The target is acyl carrier protein from the Terrabacteria group.

Target sequence: MNNLDKIKNIVAENLGCSVEELDENTNLIEDLKADSLDIVELTMAIEEEFGISIKDEDIEKINTIGNILEYVEK

Starting antibody Fv, with heavy and light chains each numbered sequentially: VH: EVQLVQSGAEVKKPGSSVKVSCKASGGSFRYSVISWVRQAPGQGLEWMGGILPVLGIINYAQKFQGRVTITADESTSTAYMELSSLRSEDTAVYYCARLVLGPDGYWSWGQGTLVTVSS VL: NFMLTQPHSVSESPGKTVTISCTRSSGSISPKSLYWYQQRPGSAPTTVIYRNNRLRSGVPDRFSGSIDSSSNSASLTISGLKTEDEADYYCQSYDGNRLLFVFGGGTKLTVL

Predicted starting complex, target first:
Amino acid sequence: MNNLDKIKNIVAENLGCSVEELDENTNLIEDLKADSLDIVELTMAIEEEFGISIKDEDIEKINTIGNILEYVEK
Amino acid sequence: EVQLVQSGAEVKKPGSSVKVSCKASGGSFRYSVISWVRQAPGQGLEWMGGILPVLGIINYAQKFQGRVTITADESTSTAYMELSSLRSEDTAVYYCARLVLGPDGYWSWGQGTLVTVSS
Amino acid sequence: NFMLTQPHSVSESPGKTVTISCTRSSGSISPKSLYWYQQRPGSAPTTVIYRNNRLRSGVPDRFSGSIDSSSNSASLTISGLKTEDEADYYCQSYDGNRLLFVFGGGTKLTVL
């Protein structure tokens, strides 16, 4: 399973939406109606899946699934 | 295991301030929401405000806006609530409650701190 | 900006079933947003039900939570009622996000 697919599964599970709805351009706030706490929970799940640590200032920059993918693939 | 230990009971005079601490252990403090709730004698639970330390987001109940200050110190895993300009009707048990974010998170409560305001 | 309304008190006999209601005045009860707390005299509240209908570990399974969308209400149901269940019960939800609490007024459960 590639990184994008892993990220889409995490987003679908945490926000309660269908994986089929999701692509790199999906906006977490505008399209999926995530709030700040949802974004933090998502960050926690991403850190656990990929074994990474996301800096506090970088959490605020996460707007799309593509943004998450860029961060994971650094 | 998530645990919350609050500072001890206090007796205060009208017009003074009180600062209650809430030390959290277990789970991630970084990914915690801390909420403050009080209960006057014989009364229900009254929400005062909450904080998400990782993003520095703080919300206060309108009733307490201007009198309450909520802070957190991630290095000690401790949250604080300070209430100023105390009155006799502020006599209550003050609780902190903590939610570690995630699919299985639920609110855990501290033991409560009795604050008595009397002259 | 909404209220949660609970009955002031309910009573029932040991072994029976009691239901405590919690009605939201405006806006729908959203998924995973409704909590129930038990508070015994002199003690801190403890979570019984979280995220509408999930039972906290260690709480007896005779406790359950449900949502009725048509009446915009939540219910805490306690079957096989025991004298130890005598307590105050509060529902709680949030206004927008989990940093903005709204509590119900609380319900005193008496087991006669």
């Amino acid at each position: 399973m590639n990184n994008l697919d892993k990220i889409k599964n995490i987003v679908a599970e945490n926000l309660g939406c269908s994986v089929e709805e999701l692509d790199e351009n999906t906006n977490l706030i505008e399209d999926l109606k995530a709030d700040s706490l949802d974004i933090v929970e998502l960050t926690m799940a991403i850190e656990e899946e990929f074994g990474i640590s996301i800096k506090d200032e970088d959490i605020e920059k996460i707007n799309t699934i593509g943004n998450i993918l860029e961060y994971v693939e650094k | 295991e998530v645990q919350l230990v609050q500072s001890g009971a206090e007796v205060k005079k009208p017009g003074s301030s009180v600062k209650v601490s809430c030390k959290a252990s277990g789970g991630s403090f970084r990914y915690s929401v801390i909420s403050w709730v009080r209960q006057a004698p014989g009364q229900g639970l009254e929400w005062m405000g909450g904080i998400l330390p990782v993003l520095g987001i703080i919300n206060y109940a309108q009733k307490f806006q201007g009198r309450v200050t909520i802070t957190a110190d991630e290095s000690t895993s401790t949250a604080y609530m300070e209430l100023s300009s105390l009155r006799s009707e502020d006599t209550a048990v003050y609780y902190c409650a903590r939610l570690v974010l995630g699919p299985d998170g639920y609110w855990s409560w501290g033991q409560g701190t009795l604050v008595t305001v009397s002259s | 900006n909404f209220m949660l309304t609970q009955p002031h008190s309910v009573s029932e006999s040991p072994g029976k079933t009691v239901t405590i209601s919690c009605t939201r005045s405006s806006g729908s009860i959203s998924p995973k947003s409704l909590y129930w707390y038990q508070q015994r005299p002199g003690s801190a509240p403890t979570t019984v039900i979280y995220r509408n209908n999930r039972l906290r570990s260690g709480v007896p399974d005779r406790f359950s939570g449900s949502i009725d969308s048509s009446s915009n209400s939540a219910s805490l149901t306690i079957s096989g009622l025991k004298t130890e269940d005598e307590a105050d019960y509060y529902c709680q939800s949030y206004d927008g996000n989990r940093l903005l609490f709204v509590f119900g007024g609380g319900t005193k459960l008496t087991v006669l």

All structures and binding outcomes here are computed predictions, not laboratory measurements.

## Round 1: Heavy 52

Heavy Leu52, in CDR-H2, rests against target Leu37. What does heavy Leu52→Asp do?

Prediction: The variant ranks far lower and cannot be placed reliably on the target. A carboxylate is probably costly to bury beside a hydrophobic side chain. The starting design remains the template, the best design so far.

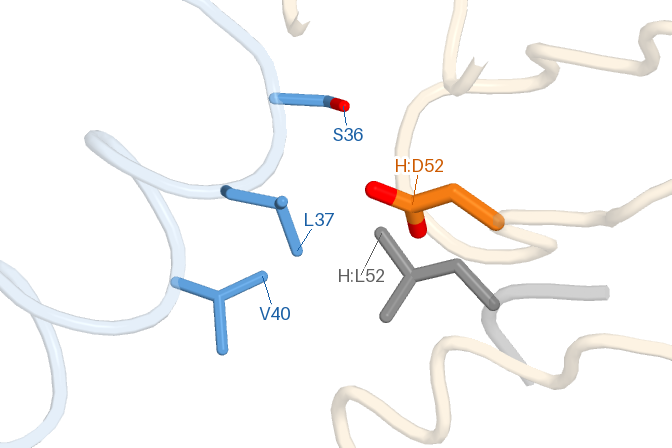
Heavy Leu52→Asp, with the old side chain gray, the new one orange, and target Ser36, Leu37 and Val40 blue. The close-ups each come from a single predicted structure, whose polar contacts are dashed; the text goes by what most predictions agree on, which may be fewer bonds.

## Round 2: Light 97

Light Asn97, in CDR-L3, only grazes target Asp35. How does light Asn97→Tyr fare?

Prediction: Predicted affinity increases greatly, and Tyr97 joins the template. It lies against target Ala34 and Asp35 and hydrogen-bonds to the Lys33 backbone. Light Lys32 and Gly96 also gain hydrogen bonds to the backbones of target Asn14 and Ser36, respectively. The longer side chain seems to anchor the light chain on this target loop.

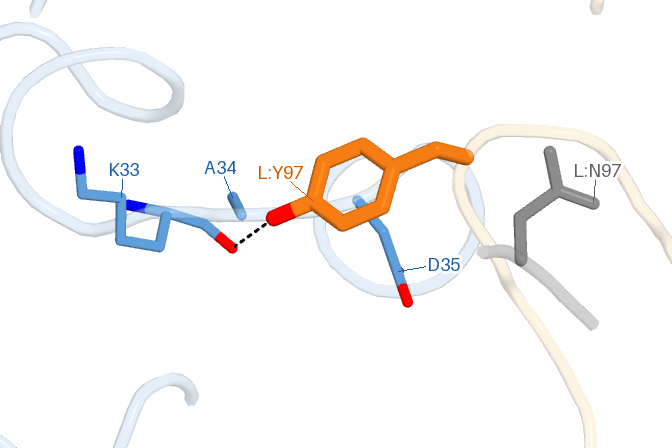
Light Asn97→Tyr beside target Lys33, Ala34 and Asp35, with the old binder overlaid on the new pose.

## Round 3: Light 94

Light Tyr94, also in CDR-L3, contacts target Leu37. What follows from light Tyr94→His?

Prediction: It scores below the template and is dropped. Histidine keeps the Leu37 contact and hydrogen-bonds to target Asp35, but light Lys32 loses target Asn14 and Glu41, and light Tyr97 loses its bond to target Lys33. The new bond apparently cannot offset those losses.

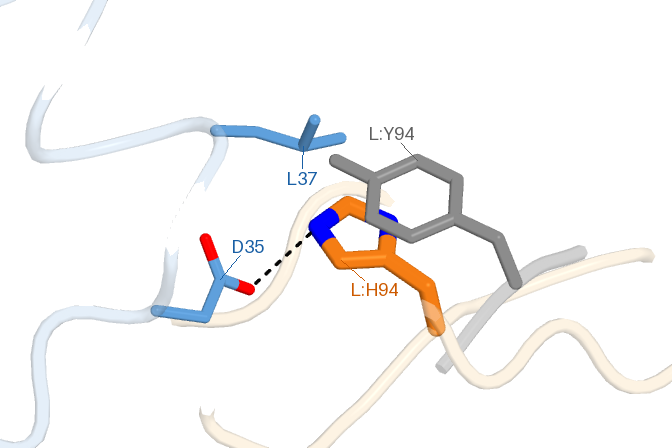
Light Tyr94→His with target Asp35 and Leu37.

## Round 4: Heavy 101

Heavy Leu101, in CDR-H3, sits against target Leu37, Val40 and Glu41. Where does heavy Leu101→Tyr rank?

Prediction: Far lower, so leucine stays. Tyrosine contacts target Met44 instead, suggesting that it is too bulky for leucine's place. Despite some gains elsewhere, heavy Gly102 loses its bond to target Glu41, and light Lys32 loses target Asn14 and Glu41.

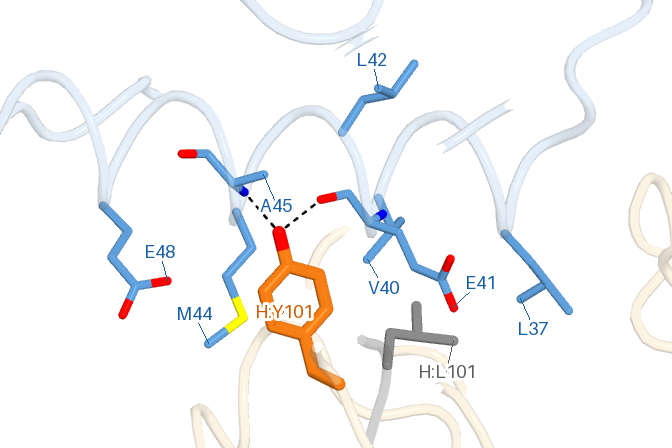
Heavy Leu101→Tyr among target residues including Leu37, Val40, Glu41 and Met44.

## Round 5: Light 51 and 97

Light Arg51, in CDR-L2, forms a salt bridge with target Glu41, while light Tyr97 meets target Lys33 through Asp35. What is the effect of light Arg51→His + Tyr97→Trp?

Prediction: The pair is predicted to impair binding and is not kept. Tryptophan covers the same loop and reaches target Ile29, but lacks tyrosine's hydrogen bond. His51 has no stable contact, light Lys32 loses target Asp38, and light Gly96 loses target Ser36. Lost polar contacts may explain the decline, though either substitution could be responsible.

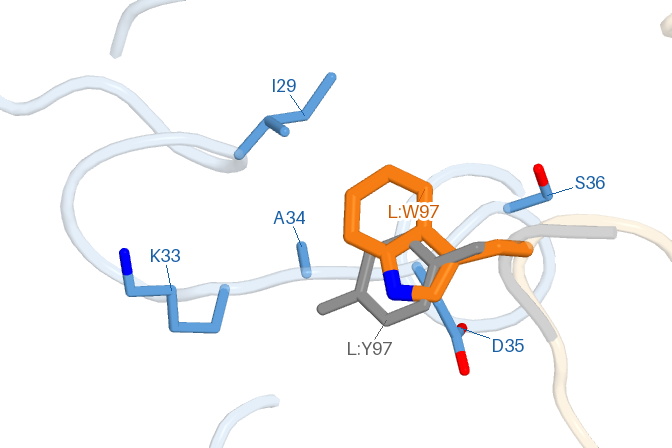
Light Tyr97→Trp with target Ile29 and Lys33 through Ser36.

## Round 6: Light 33 and 97

Light Ser33, in CDR-L1, has no consistent target partner, whereas light Tyr97 holds the target's Lys33 loop. How does light Ser33→Asp + Tyr97→Arg compare?

Prediction: Predicted affinity decreases sharply, and the template stands. Asp33 finds no partner either, Arg97 merely brushes target Asp35, and light Lys32 loses target Asn14 and Glu41. Removing the ring and adding an acid against an acidic target are both plausible causes.

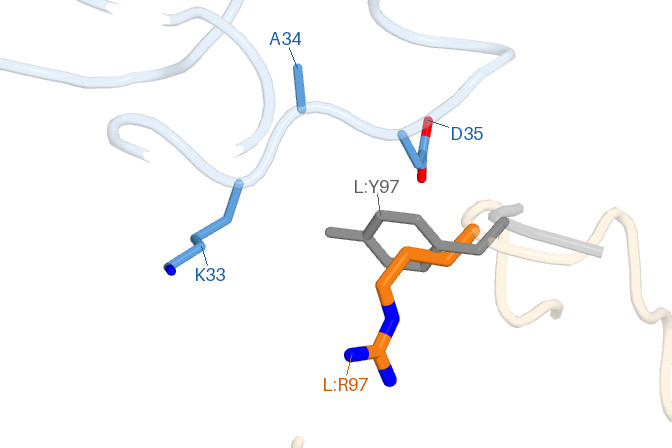
Light Tyr97→Arg with target Lys33, Ala34 and Asp35.

## Round 7: Heavy 30

Heavy Arg30, in CDR-H1, forms a salt bridge with target Asp56. What happens with heavy Arg30→Ala?

Prediction: The variant ranks lower and is set aside. The bridge disappears, as does the bond between light Gly96 and target Ser36. A positive charge likely helps here, especially with heavy Glu74 also near target Asp56.

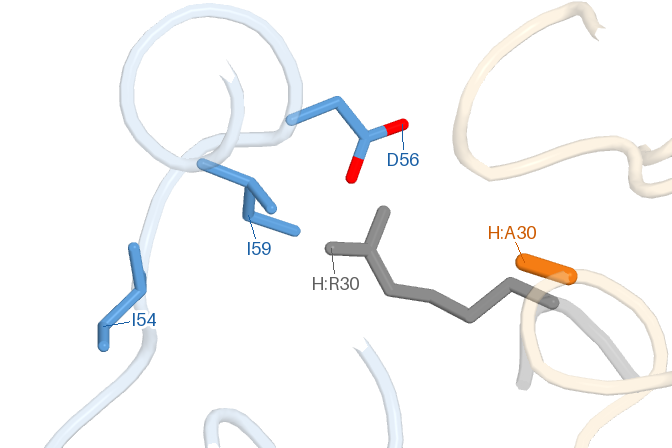
Heavy Arg30→Ala with target Ile54, Asp56 and Ile59.

## Round 8: Heavy 31 and 52

Heavy Tyr31, in CDR-H1, lies on target Val40 and Met44 and hydrogen-bonds to Glu47. Heavy Leu52 now lightly contacts target Leu37 and Val40. What does heavy Tyr31→Ile + Leu52→Gln do?

Prediction: It scores far below the template, with no dependable binding arrangement, and is discarded. A polar residue at heavy 52 may again be unsuitable, but its effect cannot be separated from the loss of Tyr31.

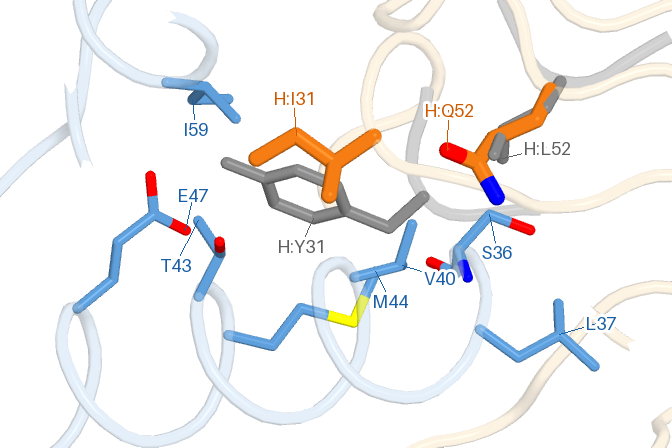
Heavy Tyr31→Ile + Leu52→Gln among target residues including Leu37, Val40, Met44 and Glu47.

## Round 9: Heavy 30 and 57

Heavy Arg30 pairs with target Asp56, and heavy Ile57, in CDR-H2, just reaches target Ser36. How does heavy Arg30→Lys + Ile57→Met fare?

Prediction: The pair is predicted to improve binding, and both enter the template. Lysine preserves the salt bridge, while methionine settles against Ser36, perhaps because its flexible side chain reaches farther. This round alone cannot divide the credit.

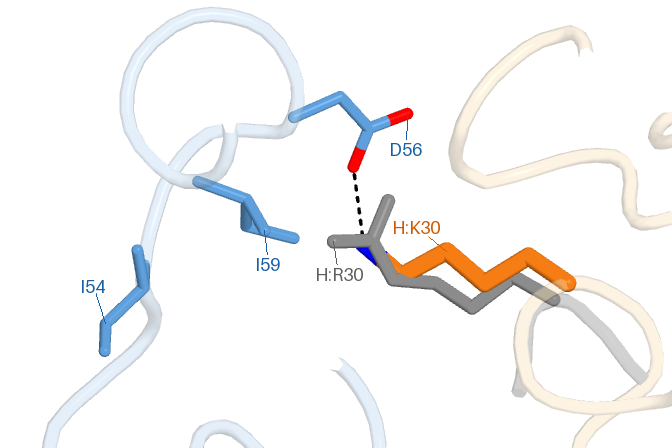
Heavy Arg30→Lys with target Ile54, Asp56 and Ile59.

## Round 10: Heavy 30

Heavy Lys30 now bridges to target Asp56. With heavy Met57 retained, where does heavy Lys30→Arg rank?

Prediction: About level with the template, which keeps lysine. Arginine forms the same bridge, so either positive residue seems to serve. This points to Met57 as the source of the previous gain.

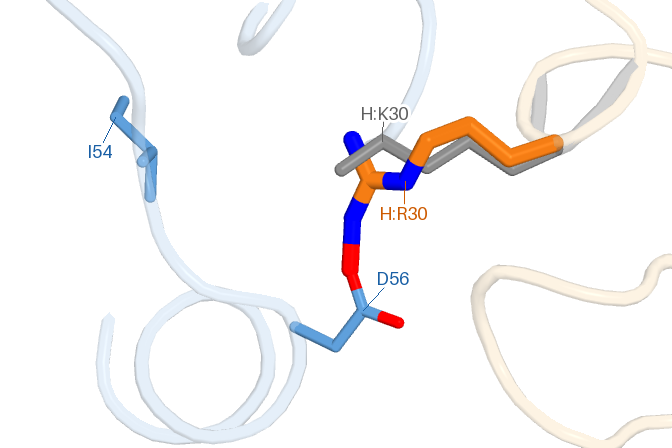
Heavy Lys30→Arg with target Ile54 and Asp56.

## Round 11: Heavy 54

Heavy Val54, in CDR-H2, sits against target Val40. What follows from heavy Val54→His?

Prediction: Predicted affinity decreases greatly, so valine stays. Histidine touches target Val40 and Ile59, while heavy Leu55 loses its Ile59 contact. The larger, more polar ring may crowd its neighbor off this hydrophobic patch.

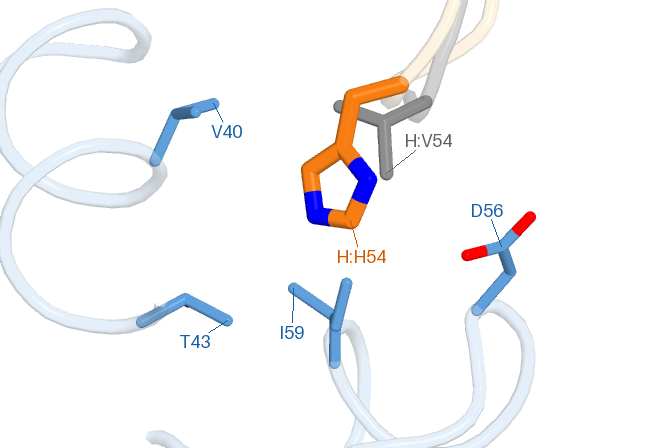
Heavy Val54→His with target Val40, Thr43, Asp56 and Ile59.

## Round 12: Heavy 102

The backbone of heavy Gly102, in CDR-H3, hydrogen-bonds to target Glu41. What is the effect of heavy Gly102→Ser?

Prediction: The ranking is essentially unchanged, and the template keeps glycine. Serine only skims Glu41, suggesting that this backbone bond is dispensable.

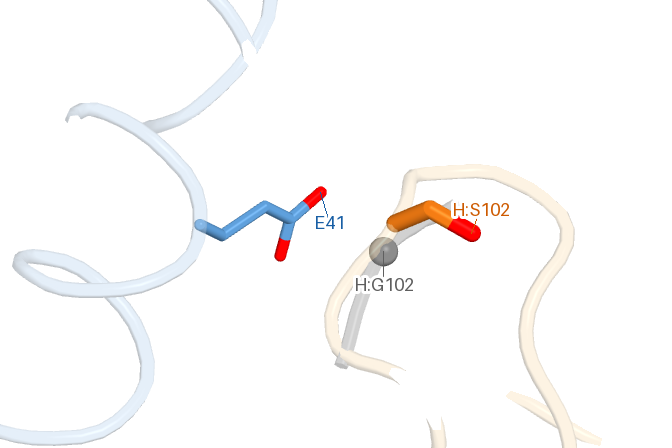
Heavy Gly102→Ser with target Glu41.

## Round 13: Heavy 101

Heavy Leu101 still contacts target Leu37, Val40 and Glu41. How does heavy Leu101→Asn compare?

Prediction: It scores below the template and is dropped. Asparagine retains only a faint contact with Glu41, and light Lys32 trades target Asn14 and Glu41 for Asp35. Together with round 4, this suggests that both size and hydrophobicity matter here.

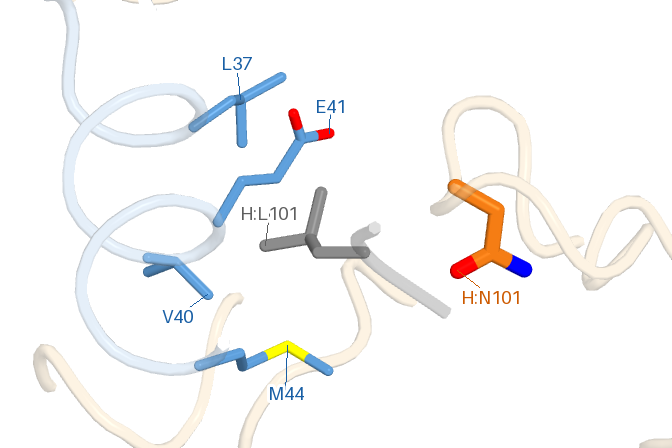
Heavy Leu101→Asn with target Leu37, Val40, Glu41 and Met44.

## Round 14: Heavy 53

Heavy Pro53, in CDR-H2, makes no lasting contact with the target. What does heavy Pro53→Ile do?

Prediction: Predicted affinity increases, and Ile53 joins the template. It has no stable target contact either, but heavy Leu52 gains contacts with target Ser36 and Val40, while heavy Leu55 leaves Ser36. Replacing the rigid proline may let the loop seat its other residues better.

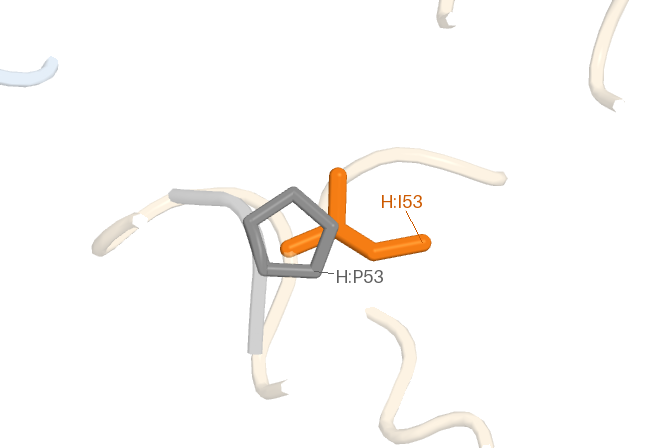
Heavy Pro53→Ile, with no target residue near enough to draw.

## Round 15: Light 96

Light Gly96, in CDR-L3, shares a backbone-to-backbone hydrogen bond with target Ser36. How does light Gly96→Glu fare?

Prediction: It ranks far lower, and glycine stays. The bond is gone, and glutamate only grazes target Asp35. Heavy Leu55 gains target Glu60, but heavy Leu52, light Lys32 and light Tyr94 lose target Val40, Asn14 and Leu37, respectively. Added bulk and negative charge near Asp35 probably shift the binder.

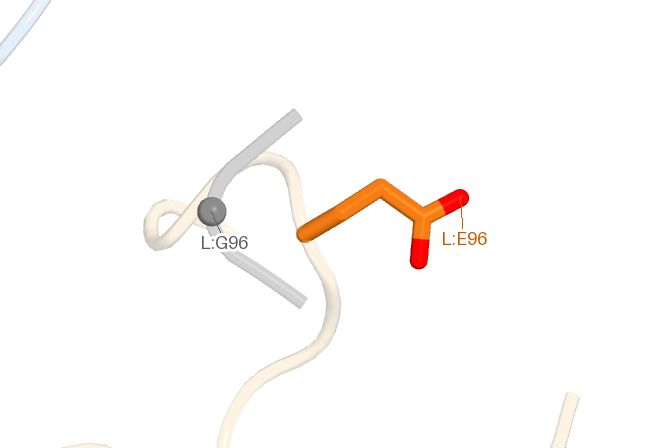
Light Gly96→Glu, with the old binder overlaid on the new pose and no target residue near enough to draw.

## What this target favors

The best design comes from round 14 and ranks far above the start. It carries heavy Arg30→Lys + Pro53→Ile + Ile57→Met and light Asn97→Tyr.

Final sequence: VH: EVQLVQSGAEVKKPGSSVKVSCKASGGSFKYSVISWVRQAPGQGLEWMGGILIVLGMINYAQKFQGRVTITADESTSTAYMELSSLRSEDTAVYYCARLVLGPDGYWSWGQGTLVTVSS VL: NFMLTQPHSVSESPGKTVTISCTRSSGSISPKSLYWYQQRPGSAPTTVIYRNNRLRSGVPDRFSGSIDSSSNSASLTISGLKTEDEADYYCQSYDGYRLLFVFGGGTKLTVL

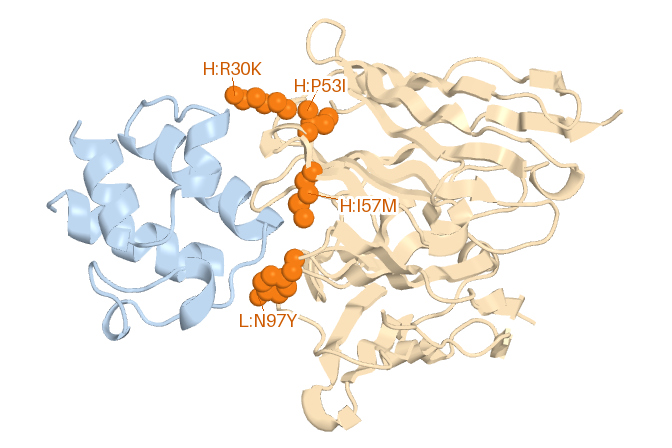
The final complex, with the target pale blue, the binder pale orange and side chains that differ from the start as orange spheres.

The predictions favor a hydrophobic center over target Leu37, Val40, Met44 and Ile59, with aliphatic side chains at heavy 52, 54, 55 and 101 and tyrosines at heavy 31 and light 94. Methionine at heavy 57 adds contact with target Ser36, and isoleucine at heavy 53 appears to help indirectly.

Along target Lys33 through Ser36, they favor tyrosine at light 97 and glycine at light 96, both bonded to the target's backbone. Acidic target residues are met by positive ones: lysine or arginine at heavy 30 for Asp56, light Lys32 for Asp38 and Glu41, and light Arg51 for Glu41. Heavy 102 tolerates glycine or serine.

The predictions argue against polar or oversized replacements in the hydrophobic center, glutamate at light 96, and removing the charge at heavy 30. A new contact is best weighed against what the rest of the interface loses.